Scientist: One leucine in a helix of our target, a bacterial ArsR family transcriptional regulator, faces a cluster of phenylalanines on a 66-residue minibinder.

The target is: MLESLITSKTRLQLLLRFFTNPNNTAHLRQLAADFGESTNAVRVELKRLVDAKLLTHASQGRKIVYQANAAHPLFPDITSIVRKSLGIDKLVEMVLGGLGNVYLALLIGDYARGTDTGLIDIIIVGDVDQEYLRQLIELAESRIHRRIRPLVLGWEEYQSMGDRWKKEERVVLWETEKVLLGSERRSCE

The starting binder is: MSELEKLYLRAVRQIKNGDKEGFFKTFIEFNKEAQKRPENIERGKRETKKLIKAFQAKEKAEAAAQ

Modelled complex:
Amino acid sequence: MLESLITSKTRLQLLLRFFTNPNNTAHLRQLAADFGESTNAVRVELKRLVDAKLLTHASQGRKIVYQANAAHPLFPDITSIVRKSLGIDKLVEMVLGGLGNVYLALLIGDYARGTDTGLIDIIIVGDVDQEYLRQLIELAESRIHRRIRPLVLGWEEYQSMGDRWKKEERVVLWETEKVLLGSERRSCE
Amino acid sequence: MSELEKLYLRAVRQIKNGDKEGFFKTFIEFNKEAQKRPENIERGKRETKKLIKAFQAKEKAEAAAQ
């Protein structure tokens, strides 16, 4: 329970937002609107995290945008802690790890943005036994106390959808070596 | 006794004893172990289904007794 470790609600929301998906960037007004807080409250906590070198900032057009500092020595640990607090670690271990024939799994929606709404949306790409998936999900839901809503796609279906989920709107939870080789370095941001 | 068999029996004991957190940990280890060798994949899936059903039956029985 991260709430017991991090008493500032704003600081917790910032950590969830930036470390669940490190590709995510945001500026002050966006964060204040998303959190329902004043820009002054968010600014104080942003400064604290920048001073600790947990966040970086840079100009992007006319705005200053913030992002998780991937070079920080604790970056992988904080990412792990944040994802565990959202139940993502158990979802991966209990569902994806037990399922078989999964080529790719993506966290999307509120949980990809670090928002713990209780309904986890995932995309599962593979030749999946859907009855077995349902059984694994039901068990995982009993452990993490959240609902899991899967969308199952075959490989061809996924490829036909193109770039529907941009890198900043998704978290890769599972990826086989075959997918890595097929996607190669020819990326277009 | 194989590691897979040890994990299965541990999970069954954890269900019987009401050790939920122990069961979830052993369940994850069991699935990981079952996927180490191709010959264990179908057995692992079959036994995983049995573990899920046993856990759910125990949960239902405990809820009815409350």
């Amino acid at each position: 329970m991260l709430e017991s470790l991090i008493t500032s609600k704003t600081r917790l929301q910032l950590l969830l937002r930036f470390f669940t998906n490190p590709n995510n960037t945001a500026h002050l007004r966006q964060l204040a609107a998303d959190f329902g807080e004043s820009t002054n409250a968010v600014r104080v906590e942003l400064k604290r995290l920048v001073d600790a070198k947990l966040l970086t900032h840079a100009s992007q057009g006319r705005k200053i945008v913030y992002q998780a500092n991937a070079a920080h020595p604790l970056f992988p640990d904080i990412t792990s802690i944040v994802r565990k607090s959202l139940g993502i670690d158990k979802l991966v271990e209990m569902v994806l790890g037990g399922l078989g024939n999964v080529y790719l799994a993506l966290l999307i929606g509120d949980y990809a943005r670090g928002t713990d709404t209780g309904l986890i949306d995932i995309i599962i790409v593979g030749d999946v036994d859907q009855e077995y998936l349902r059984q694994l999900i039901e068990l995982a839901e009993s452990r993490i106390h959240r609902r899991i809503r899967p969308l199952v796609l075959g490989w061809e279906e996924y490829q036909s959808m193109g770039d529907r989920w941009k890198k900043e709107e998704r978290v890769v939870l599972w990826e086989t070596e075959k997918v890595l080789l097929g996607s190669e370095r020819r990326s277009c941001e | 006794m194989s590691e897979l068999e040890k994990l299965y029996l541990r999970a069954v004991r954890q269900i019987k004893n009401g050790d939920k957190e122990g069961f979830f940990k052993t369940f994850i280890e069991f699935n990981k172990e079952a996927q180490k060798r191709p010959e264990n994949i179908e057995r692992g899936k079959r036994e995983t289904k049995k573990l899920i059903k046993a856990f759910q039956a125990k949960e239902k029985a405990e809820a009815a007794a409350q």

Colleague: That is target Leu139, and the binder's second and third helices cover the surface around it. Every structure and outcome here is computed, with nothing measured.

Scientist: Imagine the starting binder with p.Tyr8Phe + p.Glu21Asp. How does its predicted affinity compare?

Colleague: It is far lower. Binder Glu21, in helix 2, forms a salt bridge with target Arg143, which the shorter Asp only grazes. That may be the cost, though the accompanying edit at position 8, off the interface in helix 1, could contribute.

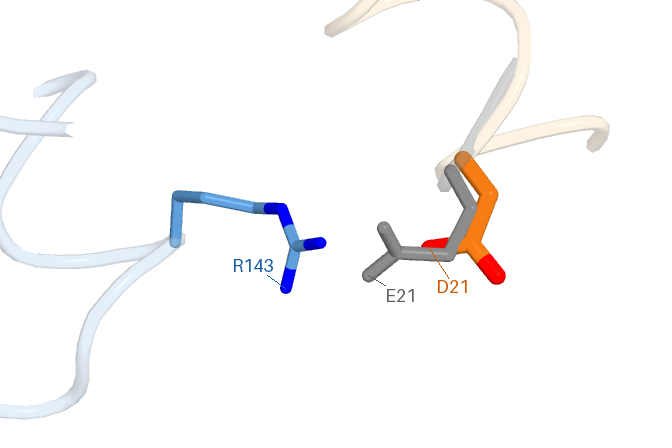
The p.Glu21Asp edit beside target Arg143, with the old side chain gray, the new one orange and target residues blue. Throughout, dashed lines are the polar contacts of just the one model drawn; the description keeps to bonds found in a majority of the models.

Scientist: Is the target predicted to be held less tightly after p.Phe24Tyr + p.Ile28Val?

Colleague: No, about equally tightly. In helix 2, Tyr24 keeps Phe's packing against target Met94, Leu139 and Arg143 and adds a hydrogen bond to Ser142. The smaller Val28 keeps target Glu93 but loses Met94, and binder Glu21 loses some packing. Gains and losses may cancel, and the starting design remains the current lead.

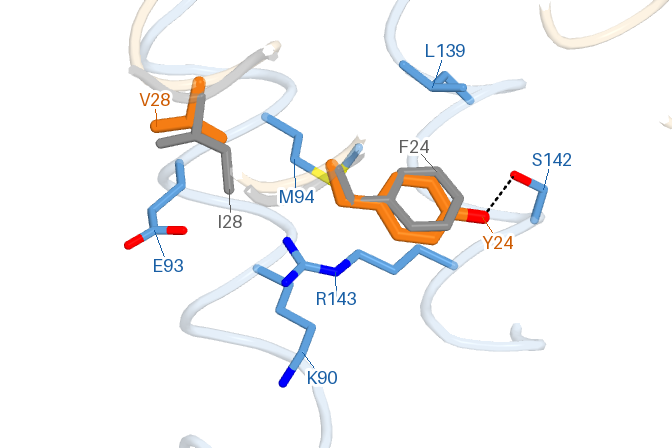
The p.Phe24Tyr + p.Ile28Val edits with target Glu93, Met94, Leu139, Ser142 and Arg143.

Scientist: What's the likely effect of p.Phe24His + p.Phe27Tyr?

Colleague: A large predicted loss, with no reliable placement of the binder. Phe27 ordinarily rests on target Leu136 and Leu139. Both edits bring polar groups to a greasy patch, which probably suits them poorly.

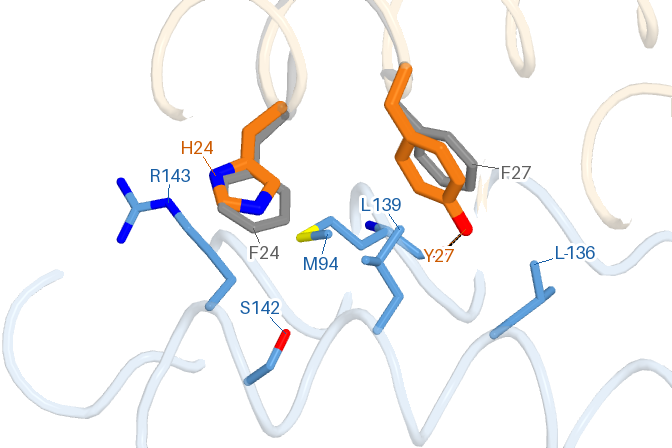
The p.Phe24His + p.Phe27Tyr edits with target Met94, Leu136 and Leu139.

Scientist: Does p.Ile28Arg + p.Lys45Trp help or hurt?

Colleague: It hurts badly in the prediction, and the docking is uncertain. Arg puts a charge where Ile met target Met94. In helix 3, Lys45 lies against target Tyr132 and pairs with Asp129, a salt bridge Trp cannot make.

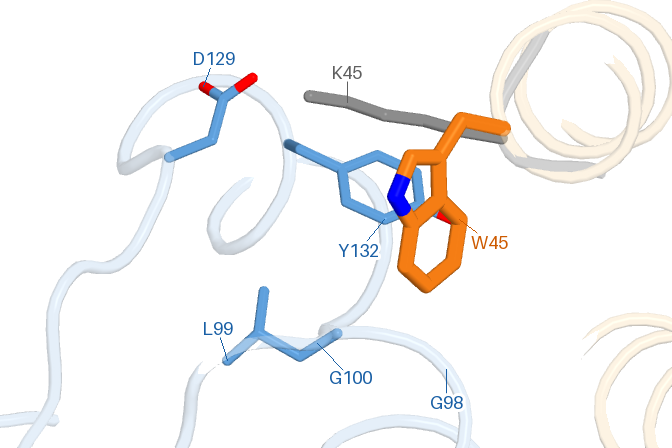
The p.Lys45Trp edit laid onto the earlier design's pose, near target Asp129 and Tyr132.

Scientist: Is predicted binding preserved, improved or reduced following p.Glu5Asp + p.Gln56Leu?

Colleague: Improved, making this the current lead. Binder Gln56, in helix 3, hardly reaches target Glu138, whereas Leu packs against it, plausibly along its hydrocarbon stem. Binder Gln35 also gains a hydrogen bond to the backbone of target Gly98. Position 5 makes no lasting contact, but its share cannot be separated.

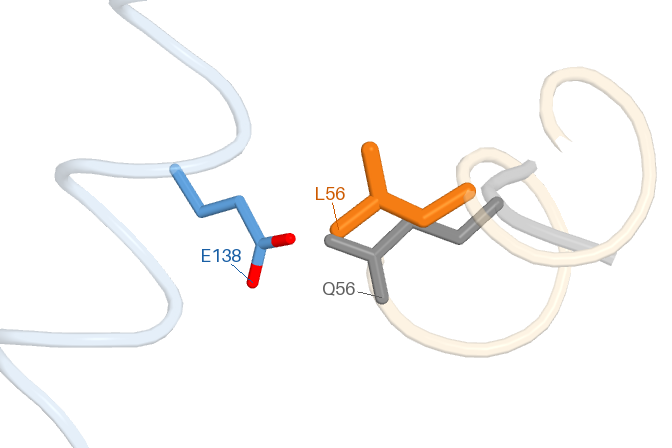
The p.Gln56Leu edit beside target Glu138.

Scientist: How does modelled affinity with p.Phe24Val + p.Glu59Arg compare with the current lead's?

Colleague: It is much lower, and no convincing complex emerges. Val is probably too small to span target Met94, Leu139 and Arg143 as the ring does. Arg also reverses the charge at binder position 59, which skims target Ser142.

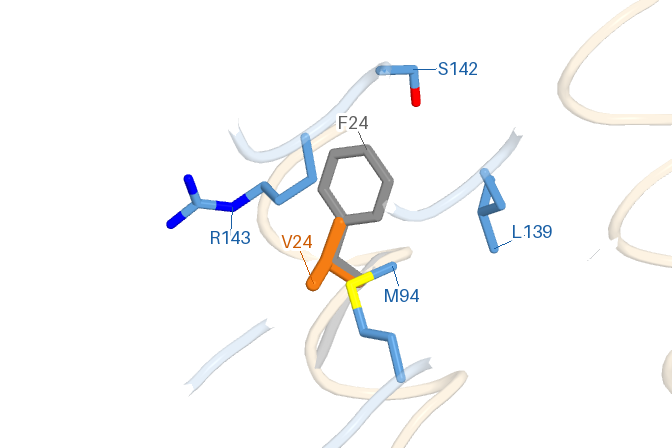
The p.Phe24Val edit laid onto the earlier design's pose, near target Met94, Leu139 and Arg143.

Scientist: Does p.Phe30His + p.Glu42Ala loosen the predicted grip?

Colleague: No, it tightens it, and this variant becomes the current lead. Neither position 30 in helix 2 nor 42 in helix 3 steadily touches the target, before or after, so contacts don't explain the gain.

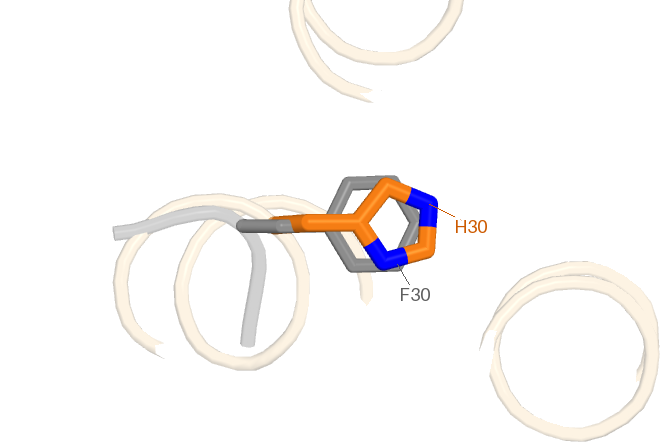
The p.Phe30His edit, with no target residue close enough to draw.

Scientist: What should we expect from p.Phe27Trp + p.Glu59Asp?

Colleague: A steep drop in predicted binding. Trp27 keeps target Leu136 and Leu139 and even reaches Met94, while Asp59 loses Glu's faint touch on Ser142. The bigger ring may strain the fit, but the contacts don't establish that.

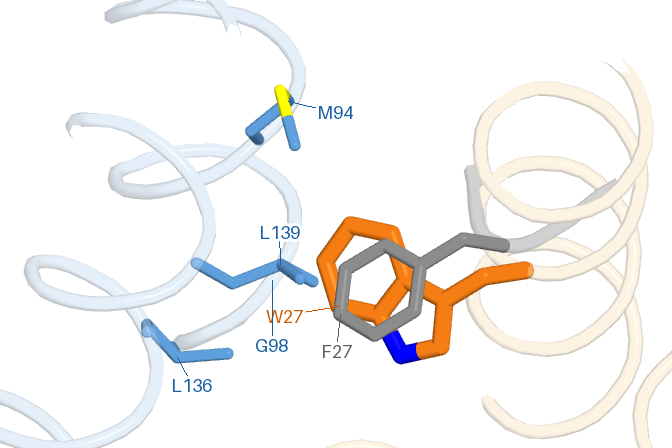
The p.Phe27Trp edit with target Met94, Leu136 and Leu139.

Scientist: Is p.Ile52Leu + p.Glu59Gln a help or a hindrance?

Colleague: A major hindrance in the model, leaving the binder's position unresolved. Ile52, in helix 3, nestles against target Gln135, Leu136 and Leu139. Leu is equally greasy but branches differently, so shape may matter, although position 59 loses its charge too.

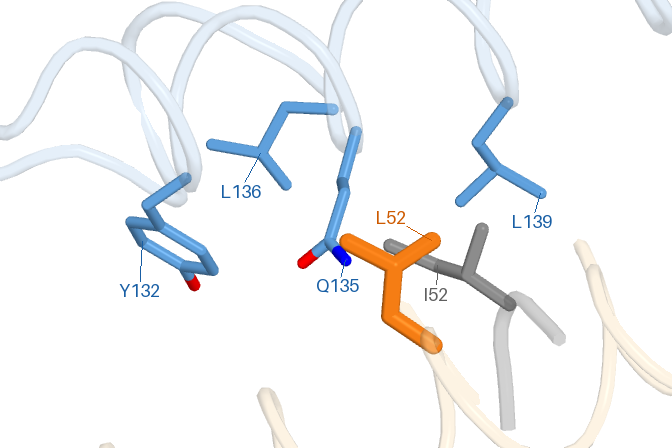
The p.Ile52Leu edit with target Gln135, Leu136 and Leu139.

Scientist: Does predicted binding hold, rise or fall with p.Phe27Ile + p.Lys49Glu?

Colleague: It falls sharply, with no trustworthy pose. Ile removes the flat ring from the target's leucines. Glu replaces the long Lys49 chain lying on target Tyr132 and adds negative charge to an already acidic surface. Either could be responsible.

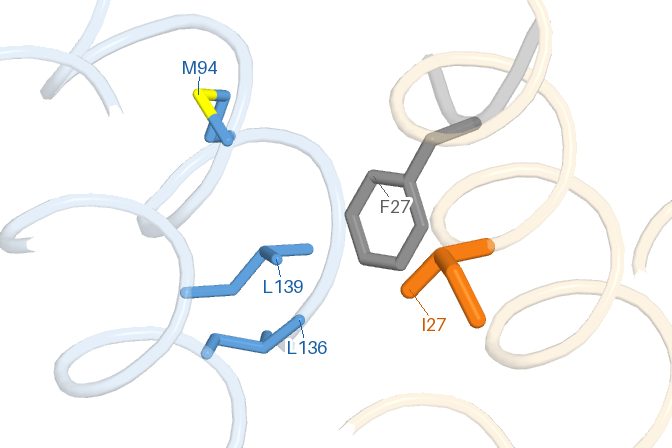
The p.Phe27Ile edit with target Met94, Leu136 and Leu139.

Scientist: Picture the current lead with p.Lys45Arg + p.Ile52Pro. Where does its computed affinity land?

Colleague: Far lower, and the arrangement is uncertain. Arg could in principle still pair with target Asp129. Proline is the likelier culprit, since it tends to break helices and here replaces a central packing residue.

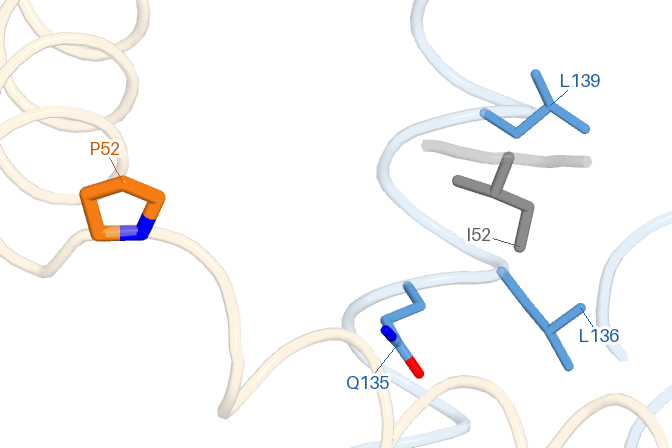
The p.Ile52Pro edit laid onto the earlier design's pose, near target Gln135, Leu136 and Leu139.

Scientist: Is predicted binding weaker after p.Leu9Ala + p.Phe55Tyr?

Colleague: No, stronger, so this is now the current lead. In helix 3, Tyr55 keeps Phe's contact with target Leu139, and binder Glu59 gains a hydrogen bond to Ser142. A hydroxyl may suit this edge of the patch, though Ala9, away from the target, could also contribute.

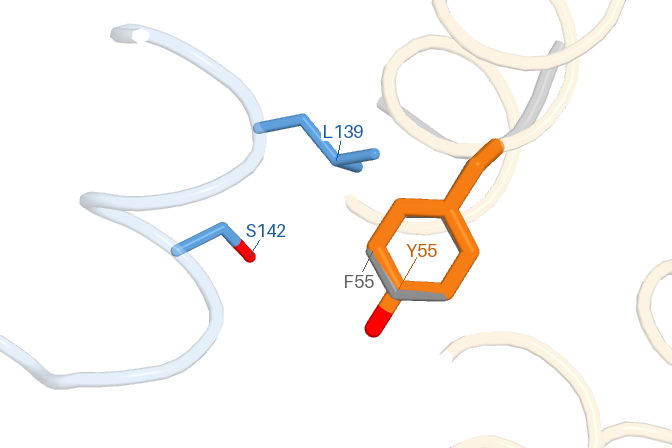
The p.Phe55Tyr edit with target Leu139 and Ser142.

Scientist: What's the likely result of p.Lys45Gly + p.Lys49Met?

Colleague: A heavy predicted loss, without a dependable docking. Both binder lysines lie on target Tyr132. Met might preserve some packing, but Gly offers neither packing nor a charge for Asp129, and may loosen the helix.

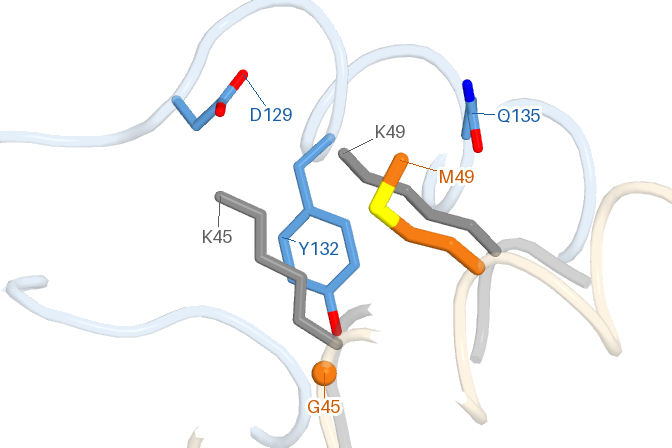
The p.Lys45Gly + p.Lys49Met edits with target Asp129, Tyr132 and Gln135.

Scientist: Would p.Gln35Asn + p.Ile52Leu help or hurt?

Colleague: The model says it hurts greatly. Asn35 keeps Gln's hydrogen bond to the backbone of target Gly97, and Leu52 keeps Ile's partners. Binder Asn31 and Lys32 gain polar contacts with target Glu93, but the Lys45 salt bridge and Glu59 hydrogen bond vanish. The binder may shift, at helix 3's expense.

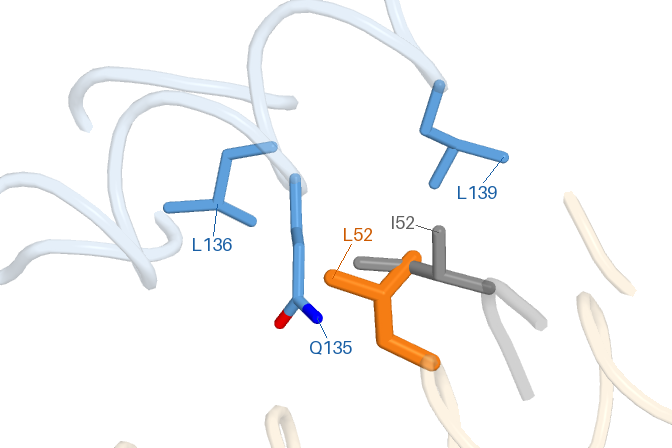
The p.Ile52Leu edit with target Gln135, Leu136 and Leu139.

Scientist: Is modelled binding preserved, improved or reduced by p.Ile52Ser + p.Leu56His?

Colleague: Greatly reduced. Ser52 hydrogen-bonds to target Gln135 but gives up Ile's packing. His56 keeps Glu138, reaches Leu139 and bonds to Ser142, while binder Lys49 and Glu59 lose their contacts. The new polar bonds apparently cannot replace the lost hydrophobic fit.

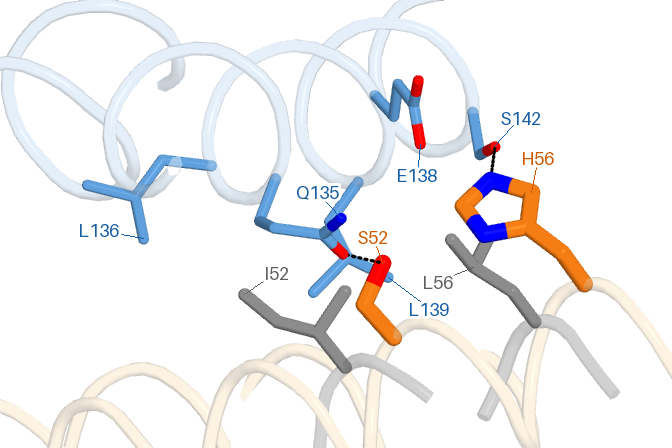
The p.Ile52Ser + p.Leu56His edits with target Gln135, Leu136, Glu138, Leu139 and Ser142.

Scientist: Which design comes out best overall?

Colleague: The one carrying p.Glu5Asp + p.Leu9Ala + p.Phe30His + p.Glu42Ala + p.Phe55Tyr + p.Gln56Leu. Its interface is confidently modelled, and its predicted binding is far better than the start's.

Its sequence is: MSELDKLYARAVRQIKNGDKEGFFKTFIEHNKEAQKRPENIARGKRETKKLIKAYLAKEKAEAAAQ

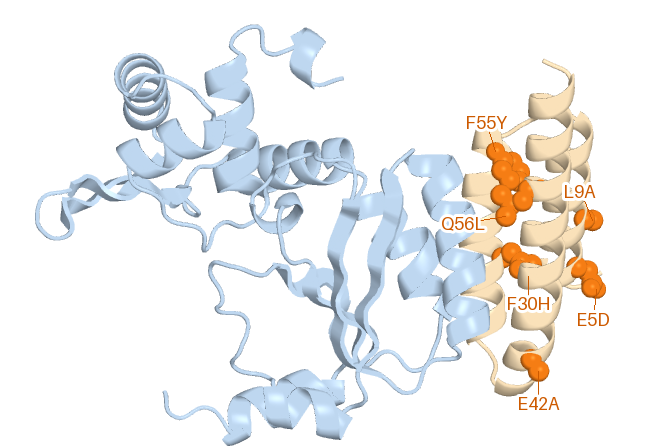
The final complex, with the target pale blue, the binder pale orange and side chains that differ from the start as orange spheres.

Scientist: So what does this target want from a binder?

Colleague: The predictions favor hydrophobic cover for target Met94, Leu136 and Leu139, using binder Phe23, Phe or Tyr at 24, Phe27, Ile or Val at 28, and Ile52. Around that, they favor Glu21 reaching target Arg143, Gln35 bonding to the Gly97 backbone, and Lys45 and Lys49 on Tyr132, with Lys45 pairing with Asp129. Binder Tyr55 and Leu56 suit the edge, where Glu59 bonds to target Ser142.

Edits come in pairs, so individual credit stays uncertain. Still, the predictions argue against shrinking the ring at 24, replacing Phe27 or Ile52 even with similar residues, and giving up either salt bridge.